# Design review: a nanobody against dephospho-CoA kinase

The target is dephospho-CoA kinase, which catalyzes the final reaction of coenzyme A synthesis. The site is largely helical and mixes nonpolar side chains with charged ones. Every structure and outcome here is a computed prediction, untested by experiment.

Target sequence: MMKIIGLTGGIGSGKSTVSRYLSQKGYSIIDADEIARQIVKPDSTVLKKLVGSFGSSILNGDGSLNRSRLAELAFTHKEEKAKLDQIMLQEIVRVILEKIQTYEKSGKEIIFIDAPLLFEAGLDKESNEIWVVDAADEVRVERVIKRDDSTREAVLARIENQMNRQEQYQRANHILNNSTTQKALYEQIDKLLKN

Starting nanobody: QVQLVESGGGLVQAGGSLRLSCAASGSISDALLAGWYRQAPGKQRELVAAIYPGGSTKYADSVKGRFTLSRDNAKNTVYLQMNSLKPEDTAVYYCNVYFVLDYWGQGTQVTVSS

Backbone model:
């Protein structure tokens, strides 16, 4: 039975460092953000569902999505917004499930689902284990300030706005601590992979 | 992963001005909607101002002429300039960005005293 690991982490935690390391070691990773960026393409499944719900007026002459028209239709009423949300989330999950099946057929022993909104999308239910990447508040703040050219106050507010750390820890099977060096982080990953 | 952080709220006297900022952790140029909603106690959340693809803007009738939405894609920031504030503008203001799913800020309180 293939093992499915959900990988998540808050702002400034360094989840991308973990994902990159796993990819370098040859593990297969399903990137939920990449899937979201790809599902609205010409002739895509999601585009067809959008046309069915909002009408052909959301298409340009070349068959591509008229994003302004979709926005006008979807954001005027909560019922229309709910239709948009349902289509998008259902399609993201459908693509993830399809990729899981493909990896299982190929004989993969372990795969990762890299999703910042893992819990919100219900992808924890598809995972055998959940790994949460975390770091000390001071380290996360410094990283985000430098990365985003942001103020300390703005970064602290962003950290407070995320899912409660205690709730994440209660749902996680493993916490990866990225407060120090990359080497220390990699050693934690290697230990988990041995098990 | 997009995180949104609002700032600029607070207490102001009627007729005054405030500027709300919403800093995003990533690019917002491709959003289907970027803007602001507000919710007063006991009321439903309502759209205040939005910017759509192509740069068109929409405002609630109650704020037209007083509020101005702008976006700085280089800084991944959405601004709401609120002038001629009224007590009826008192609410929690929420930044919202939609790509495929909603991203919401935590909200910032705006209180307009008479």
């Amino acid at each position: 039975m293939m093992k499915i690991i959900g990988l998540t982490g808050g702002i400034g935690s360094g989840k991308s460092t973990v994902s990159r390391y796993l990819s370098q070691k040859g593990y297969s990773i399903i990137d939920a953000d990449e899937i979201a960026r790809q599902i609205v393409k010409p002739d895509s499944t999601v585009l067809k569902k959008l046309v069915g719900s909002f009408g052909s007026s959301i298409l340009n002459g070349d068959g591509s999505l008229n994003r302004s028209r979709l926005a006008e239709l979807a954001f005027t009423h909560k019922e229309e917004k709910a239709k948009l949300d349902q289509i998008m989330l259902q399609e993201i999950v459908r693509v993830i499930l399809e990729k899981i099946q493909t990896y299982e057929k190929s004989g993969k022993e372990i795969i990762f689902i890299d999703a910042p909104l893992l819990f919100e999308a219900g992808l924890d239910k598809e995972s055998n284990e959940i790994w949460v990447v975390d770091a000390a508040d001071e380290v996360r703040v410094e990283r985000v300030i430098k990365r985003d050219d942001s103020t300390r106050e703005a970064v602290l507010a962003r950290i407070e706005n995320q899912m409660n750390r205690q709730e994440q820890y209660q749902r996680a099977n493993h916490i990866l601590n990225n407060s120090t060096t990359q080497k220390a982080l990699y050693e934690q990953i290697d230990k988990l992979l041995k098990n | 992963q997009v995180q949104l952080v609002e700032s600029g709220g607070g207490l102001v006297q009627a007729g005054g001005s405030l500027r709300l900022s919403c800093a995003a952790s990533g690019s917002i140029s491709d959003a289907l909607l970027a803007g602001w909603y507000r919710q007063a106690p006991g009321k439903q959340r309502e759209l205040v101002a939005a910017i759509y693809p192509g740069g068109s803007t929409k405002y609630a009738d109650s704020v037209k002429g007083r509020f101005t939405l702008s976006r700085d894609n280089a800084k991944n920031t959405v601004y709401l300039q609120m002038n001629s504030l009224k007590p009826e503008d008192t609410a929690v203001y929420y930044c919202n960005v939609y790509f495929v799913l909603d991203y919401w800020g935590q909200g910032t309180q705006v209180t307009v005293s008479s």

Numbering runs sequentially along each chain, with no antibody scheme. Each step modifies the running best, initially the starting nanobody.

## CDR1 and CDR2 along the target's R67–T76 stretch

The first step is K58R, in CDR2, where the lysine only grazes target T76. With K58R, the binder is predicted to grip the target about the same. The arginine hydrogen-bonds to the backbone of target F75, and binder V100 picks up target V40. A surface hydrogen bond may barely repay the water it displaces. K58 stays.

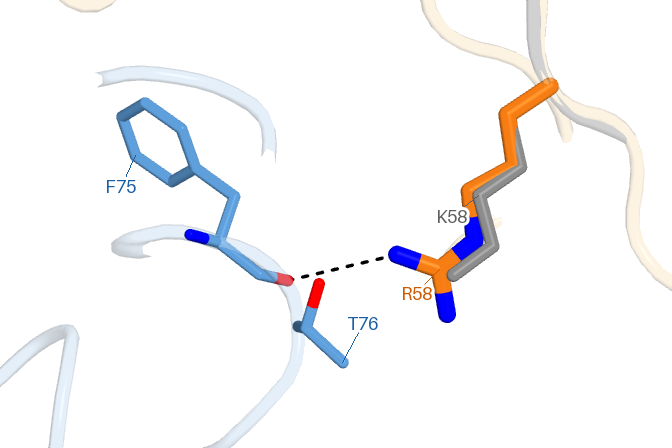
K58R near target F75 and T76, with the old binder laid onto the new pose; in close-ups the old side chain is gray, the new one orange and target residues blue. Only one of the repeated predictions is pictured each time, with dashes for its possible hydrogen bonds; the discussion ignores those that don't recur across predictions.

Next comes L32F/P53K. In CDR1, L32 rests against target R67, L70 and F75; in CDR2, P53 touches target R67 and S68 and makes a backbone hydrogen bond to S68. For this variant, predicted affinity falls sharply, and no reliable pose emerges. Phenylalanine may crowd the site, or lysine may be repelled by target R67, but the effects cannot be separated. Neither change is kept.

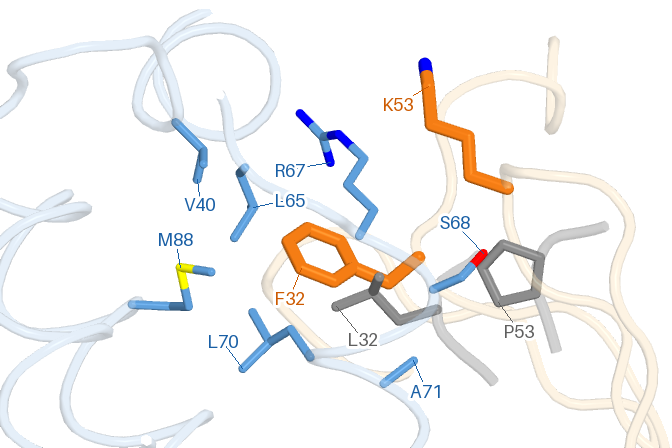
L32F/P53K with target V40, L65, R67, S68, L70, A71 and M88.

L32I/D102N changes the same leucine along with CDR3's D102, which forms a salt bridge with target K81 while lying near the like-charged D85. The model estimates that the pair greatly diminishes binding, and it cannot place the binder with confidence. Isoleucine branches closer to the backbone, and asparagine gives up the salt bridge. Either could be responsible, and both are dropped.

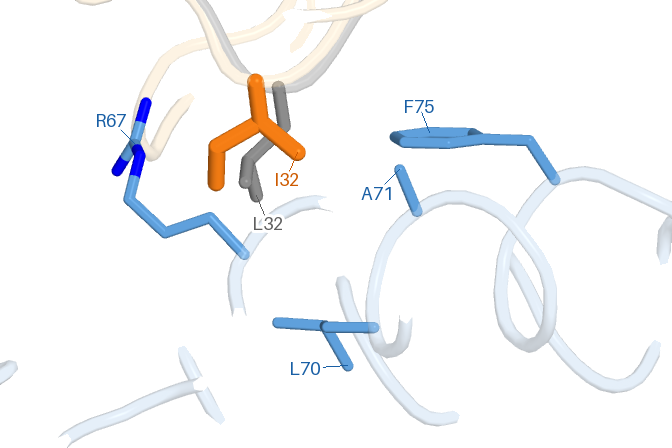
L32I laid onto the earlier design's pose, with target R67, L70, A71 and F75.

## CDR3 facing target F75, K81 and L84

Y98W replaces a CDR3 tyrosine that lies against target F75, K81 and L84 and hydrogen-bonds to D85. In silico, Y98W should lower affinity steeply. No dependable pose remains, which suggests that the larger double ring does not fit the space tyrosine fills. Y98 stays.

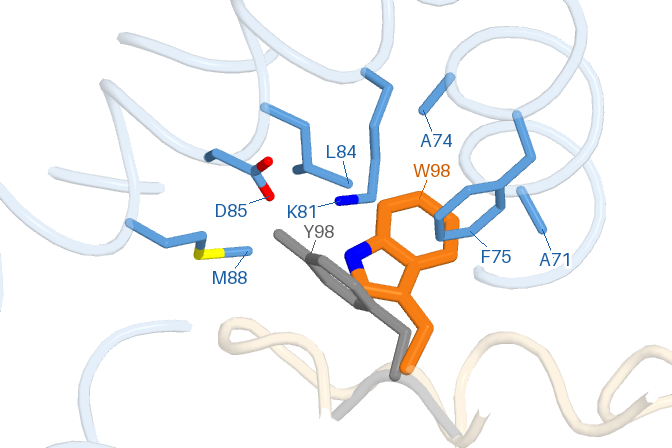
Y98W laid onto the earlier design's pose, with target A71, A74, F75, K81, L84, D85 and M88.

D30Q/Y98L changes that tyrosine again, together with CDR1's D30, whose backbone hydrogen-bonds to target R67. Predicted binding is far down versus the running best, again without a trustworthy pose. Leucine lacks the flat ring, and glutamine removes a negative charge near an arginine. The loss cannot be assigned to one change, and neither is carried forward.

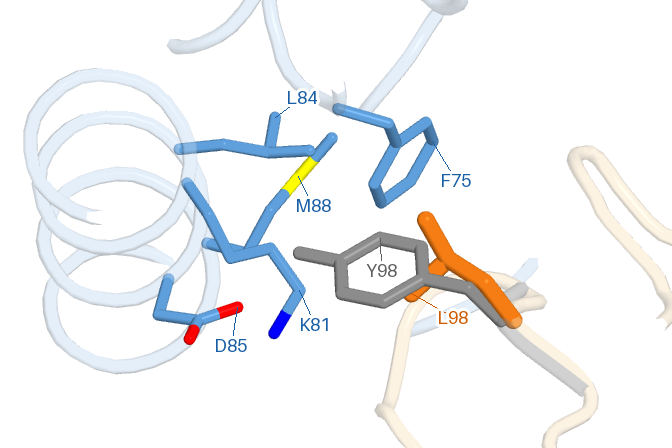
Y98L laid onto the earlier design's pose, with target F75, K81, L84, D85 and M88.

## CDR3 facing target A36, V40 and M88

F99I changes a CDR3 phenylalanine that has no consistent contact with the target. With F99I, the binder is predicted to grip better. The isoleucine meets target V40, while binder V100 loses target I92. The new nonpolar contact may help in this setting, but such a trade does not clearly explain the gain. This becomes the running best.

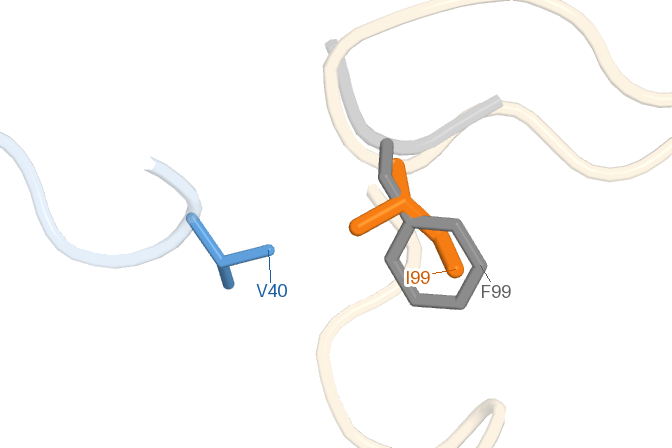
F99I beside target V40, with the old binder laid onto the new pose.

V100F follows, at a CDR3 valine that now touches target A36, I39, V40 and M88. Predicted affinity rises relative to the running best. The pose shifts, and the ring keeps A36, V40 and M88 while exchanging I39 for L65. Binder Q1 also gains hydrogen bonds to target K15 and D33. The larger side chain probably fills this hydrophobic patch more completely, though the shift may contribute too. V100F joins F99I in the running best.

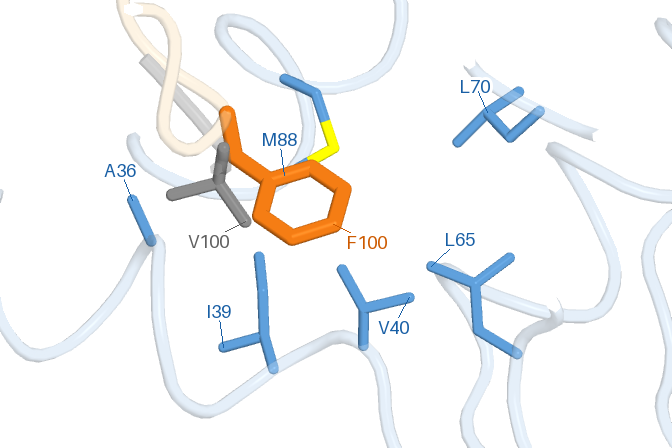
V100F among target A36, I39, V40, L65, L70 and M88.

## The three loops around target R67 and F75

L33A/Y52F changes one residue in CDR1 and one in CDR2, both lying against target F75. The model estimates that the pair boosts binding. Both new residues still touch F75, and F52 also reaches target A71 and E72. Binder S56 gains a hydrogen bond to target E72 and binder W104 meets target I11, while binder L32 leaves F75 and Q1 loses some contact with target K15. Trimming a leucine and removing a hydroxyl may let the loops settle closer, but neither change can take the credit alone. Both enter the running best.

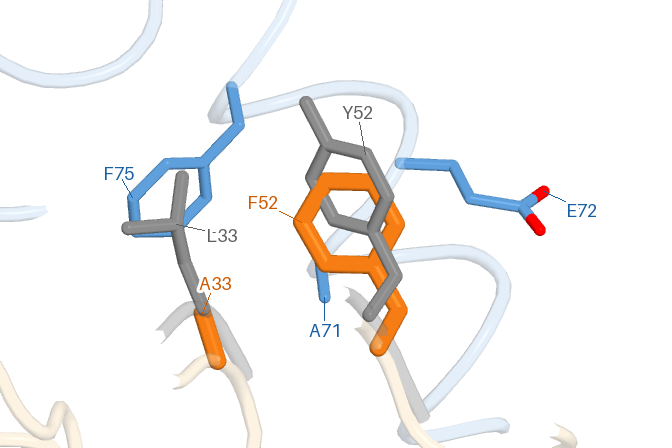
L33A/Y52F with target A71, E72 and F75.

The next step is P53A/Y98Q. Binder P53 touches and hydrogen-bonds to target S68; Y98 still lies on target F75, K81 and L84, though its bond to D85 is absent from this pose. In silico, the pair should lower affinity markedly. The pose moves, with A53 keeping the S68 bond and touching target R67. Q98 retains F75 and hydrogen-bonds to K81 and D85 but loses L84, and binder F52 and S56 let go of target E72. Polar bonds may be a poor substitute for the ring's packing, although the alanine could share the blame. Both changes are discarded.

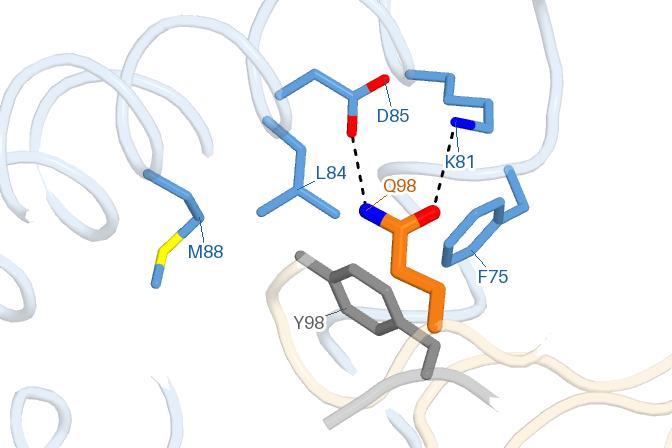
Y98Q with target F75, K81, L84, D85 and M88.

L32D puts a charge in CDR1 where the leucine now touches only target R67. Predicted binding is far down versus the running best. The aspartate does form salt bridges with target R37 and R67, and the backbone bond to R67 passes from binder D30 to A31. Those new bridges give no account of the loss; perhaps stripping water from the carboxylate costs more than they return. L32 stays.

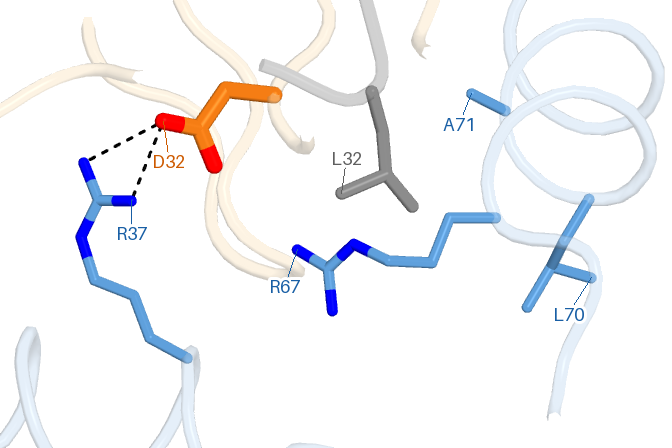
L32D with target R37, R67, L70 and A71.

## Loop residues beside target R37, S68 and I92

P53A/I99F changes the CDR2 proline on target S68 and the CDR3 isoleucine, which by now rests against target R37. With this pair, the binder is predicted to grip about the same. A53 still touches S68, with the backbone bond now made by binder G54, and F99 takes over the R37 contact. Unless the two effects cancel, alanine is tolerated at 53, which points toward Y98Q in the earlier loss. Isoleucine's advantage at 99 also seems to depend on its surroundings. The running best is unchanged.

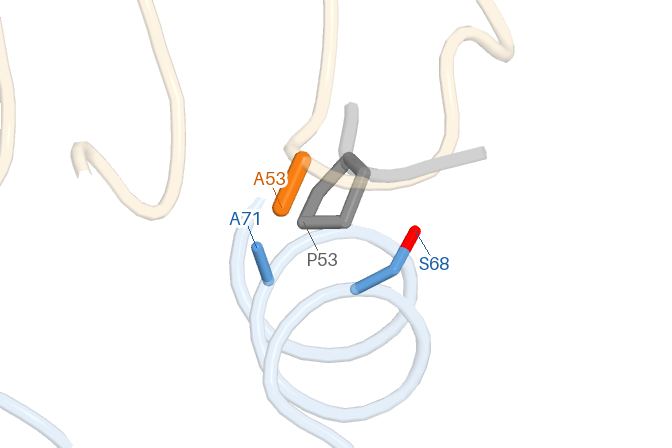
P53A with target S68 and A71.

L101V shortens a CDR3 leucine that touches target A32, A36 and I92. Predicted affinity stays level. The valine contacts target D33 instead, while binder F100 gains target L70 and binder Y103 hydrogen-bonds to target R37. These neighbors may make up for the lost packing. L101 is retained.

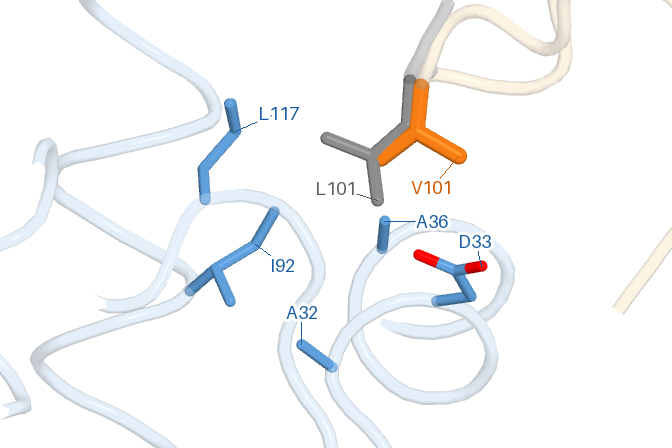
L101V with target A32, D33, A36, I92 and L117.

I99M places a longer, flexible side chain where isoleucine meets target R37. The model estimates essentially no change in binding. Methionine only brushes target A36, so the R37 contact appears to be worth little. I99 stays.

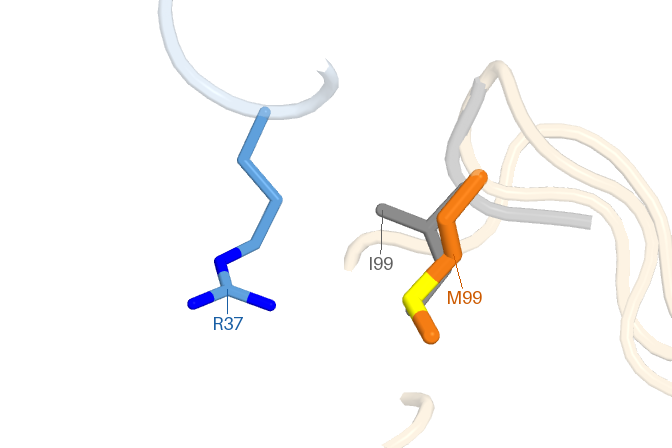
I99M beside target R37.

## The two flanks of target F75

F52M replaces the CDR2 ring lying across target A71, E72 and F75. In silico, this should not appreciably alter affinity. Methionine keeps only A71, and binder L32, S56 and W104 lose target R67, E72 and I11, respectively. The level result suggests that these contacts are individually modest, and that position 52 need not be aromatic. F52 is retained.

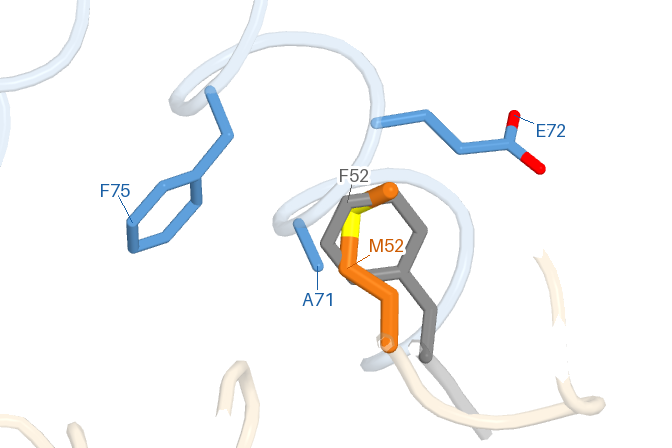
F52M with target A71, E72 and F75.

Y98I puts a branched aliphatic residue in place of the tyrosine on target F75, K81 and L84. Predicted binding is far down versus the running best. Isoleucine keeps F75 and K81 but misses L84, and binder F52 and S56 again leave target E72. Since F52M sheds those E72 contacts without penalty, the poorer fit at 98 is the likelier cause. Y98 stays.

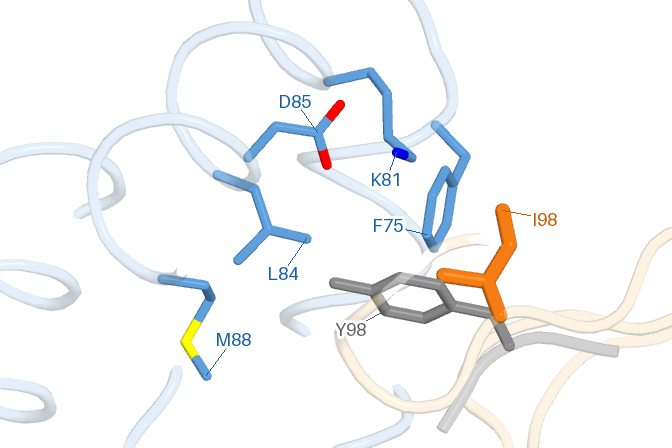
Y98I with target F75, K81, L84, D85 and M88.

## The resulting design

The best design overall carries L33A/Y52F/F99I/V100F. It is predicted to bind far more strongly than the starting nanobody, with moderate confidence in the modelled interface.

Final sequence: QVQLVESGGGLVQAGGSLRLSCAASGSISDALAAGWYRQAPGKQRELVAAIFPGGSTKYADSVKGRFTLSRDNAKNTVYLQMNSLKPEDTAVYYCNVYIFLDYWGQGTQVTVSS

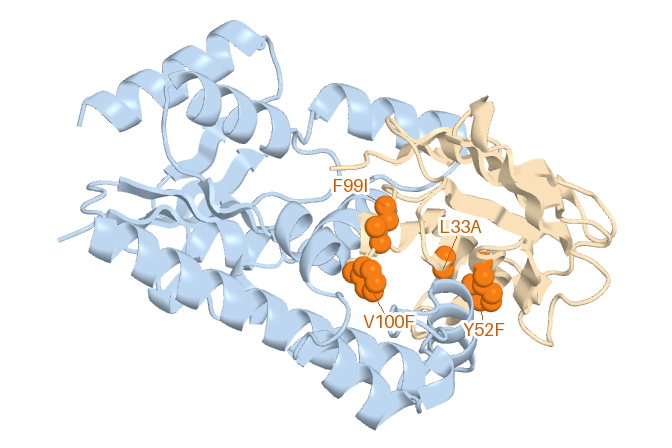
The whole final complex, with the target pale blue, the binder pale orange and side chains that differ from the start as orange spheres.

## What this target wants

The predictions favor two aromatic anchors in CDR3. One is tyrosine at binder 98, against target F75, K81 and L84; every variant replacing it, whether with a larger, aliphatic or polar residue, fares far worse. The other is phenylalanine at binder 100, in the hydrophobic patch of target A36, V40, L65 and M88.

Around target F75, the model prefers alanine at binder 33 paired with phenylalanine at 52, where methionine does about as well. It also favors keeping leucine at binder 32, beside target R67, although only aspartate is tried there in isolation. Binder D30 and D102, which pair with target R37 and K81, are prudent to keep, but neither is changed alone.

There is more latitude at binder 99 and 101 among the nonpolar residues tried, and lysine or arginine serves at 58. The predictions argue against trading nonpolar packing for extra polar contacts: the variants that add salt bridges at 32 or hydrogen bonds at 98 both lose a great deal of modelled affinity.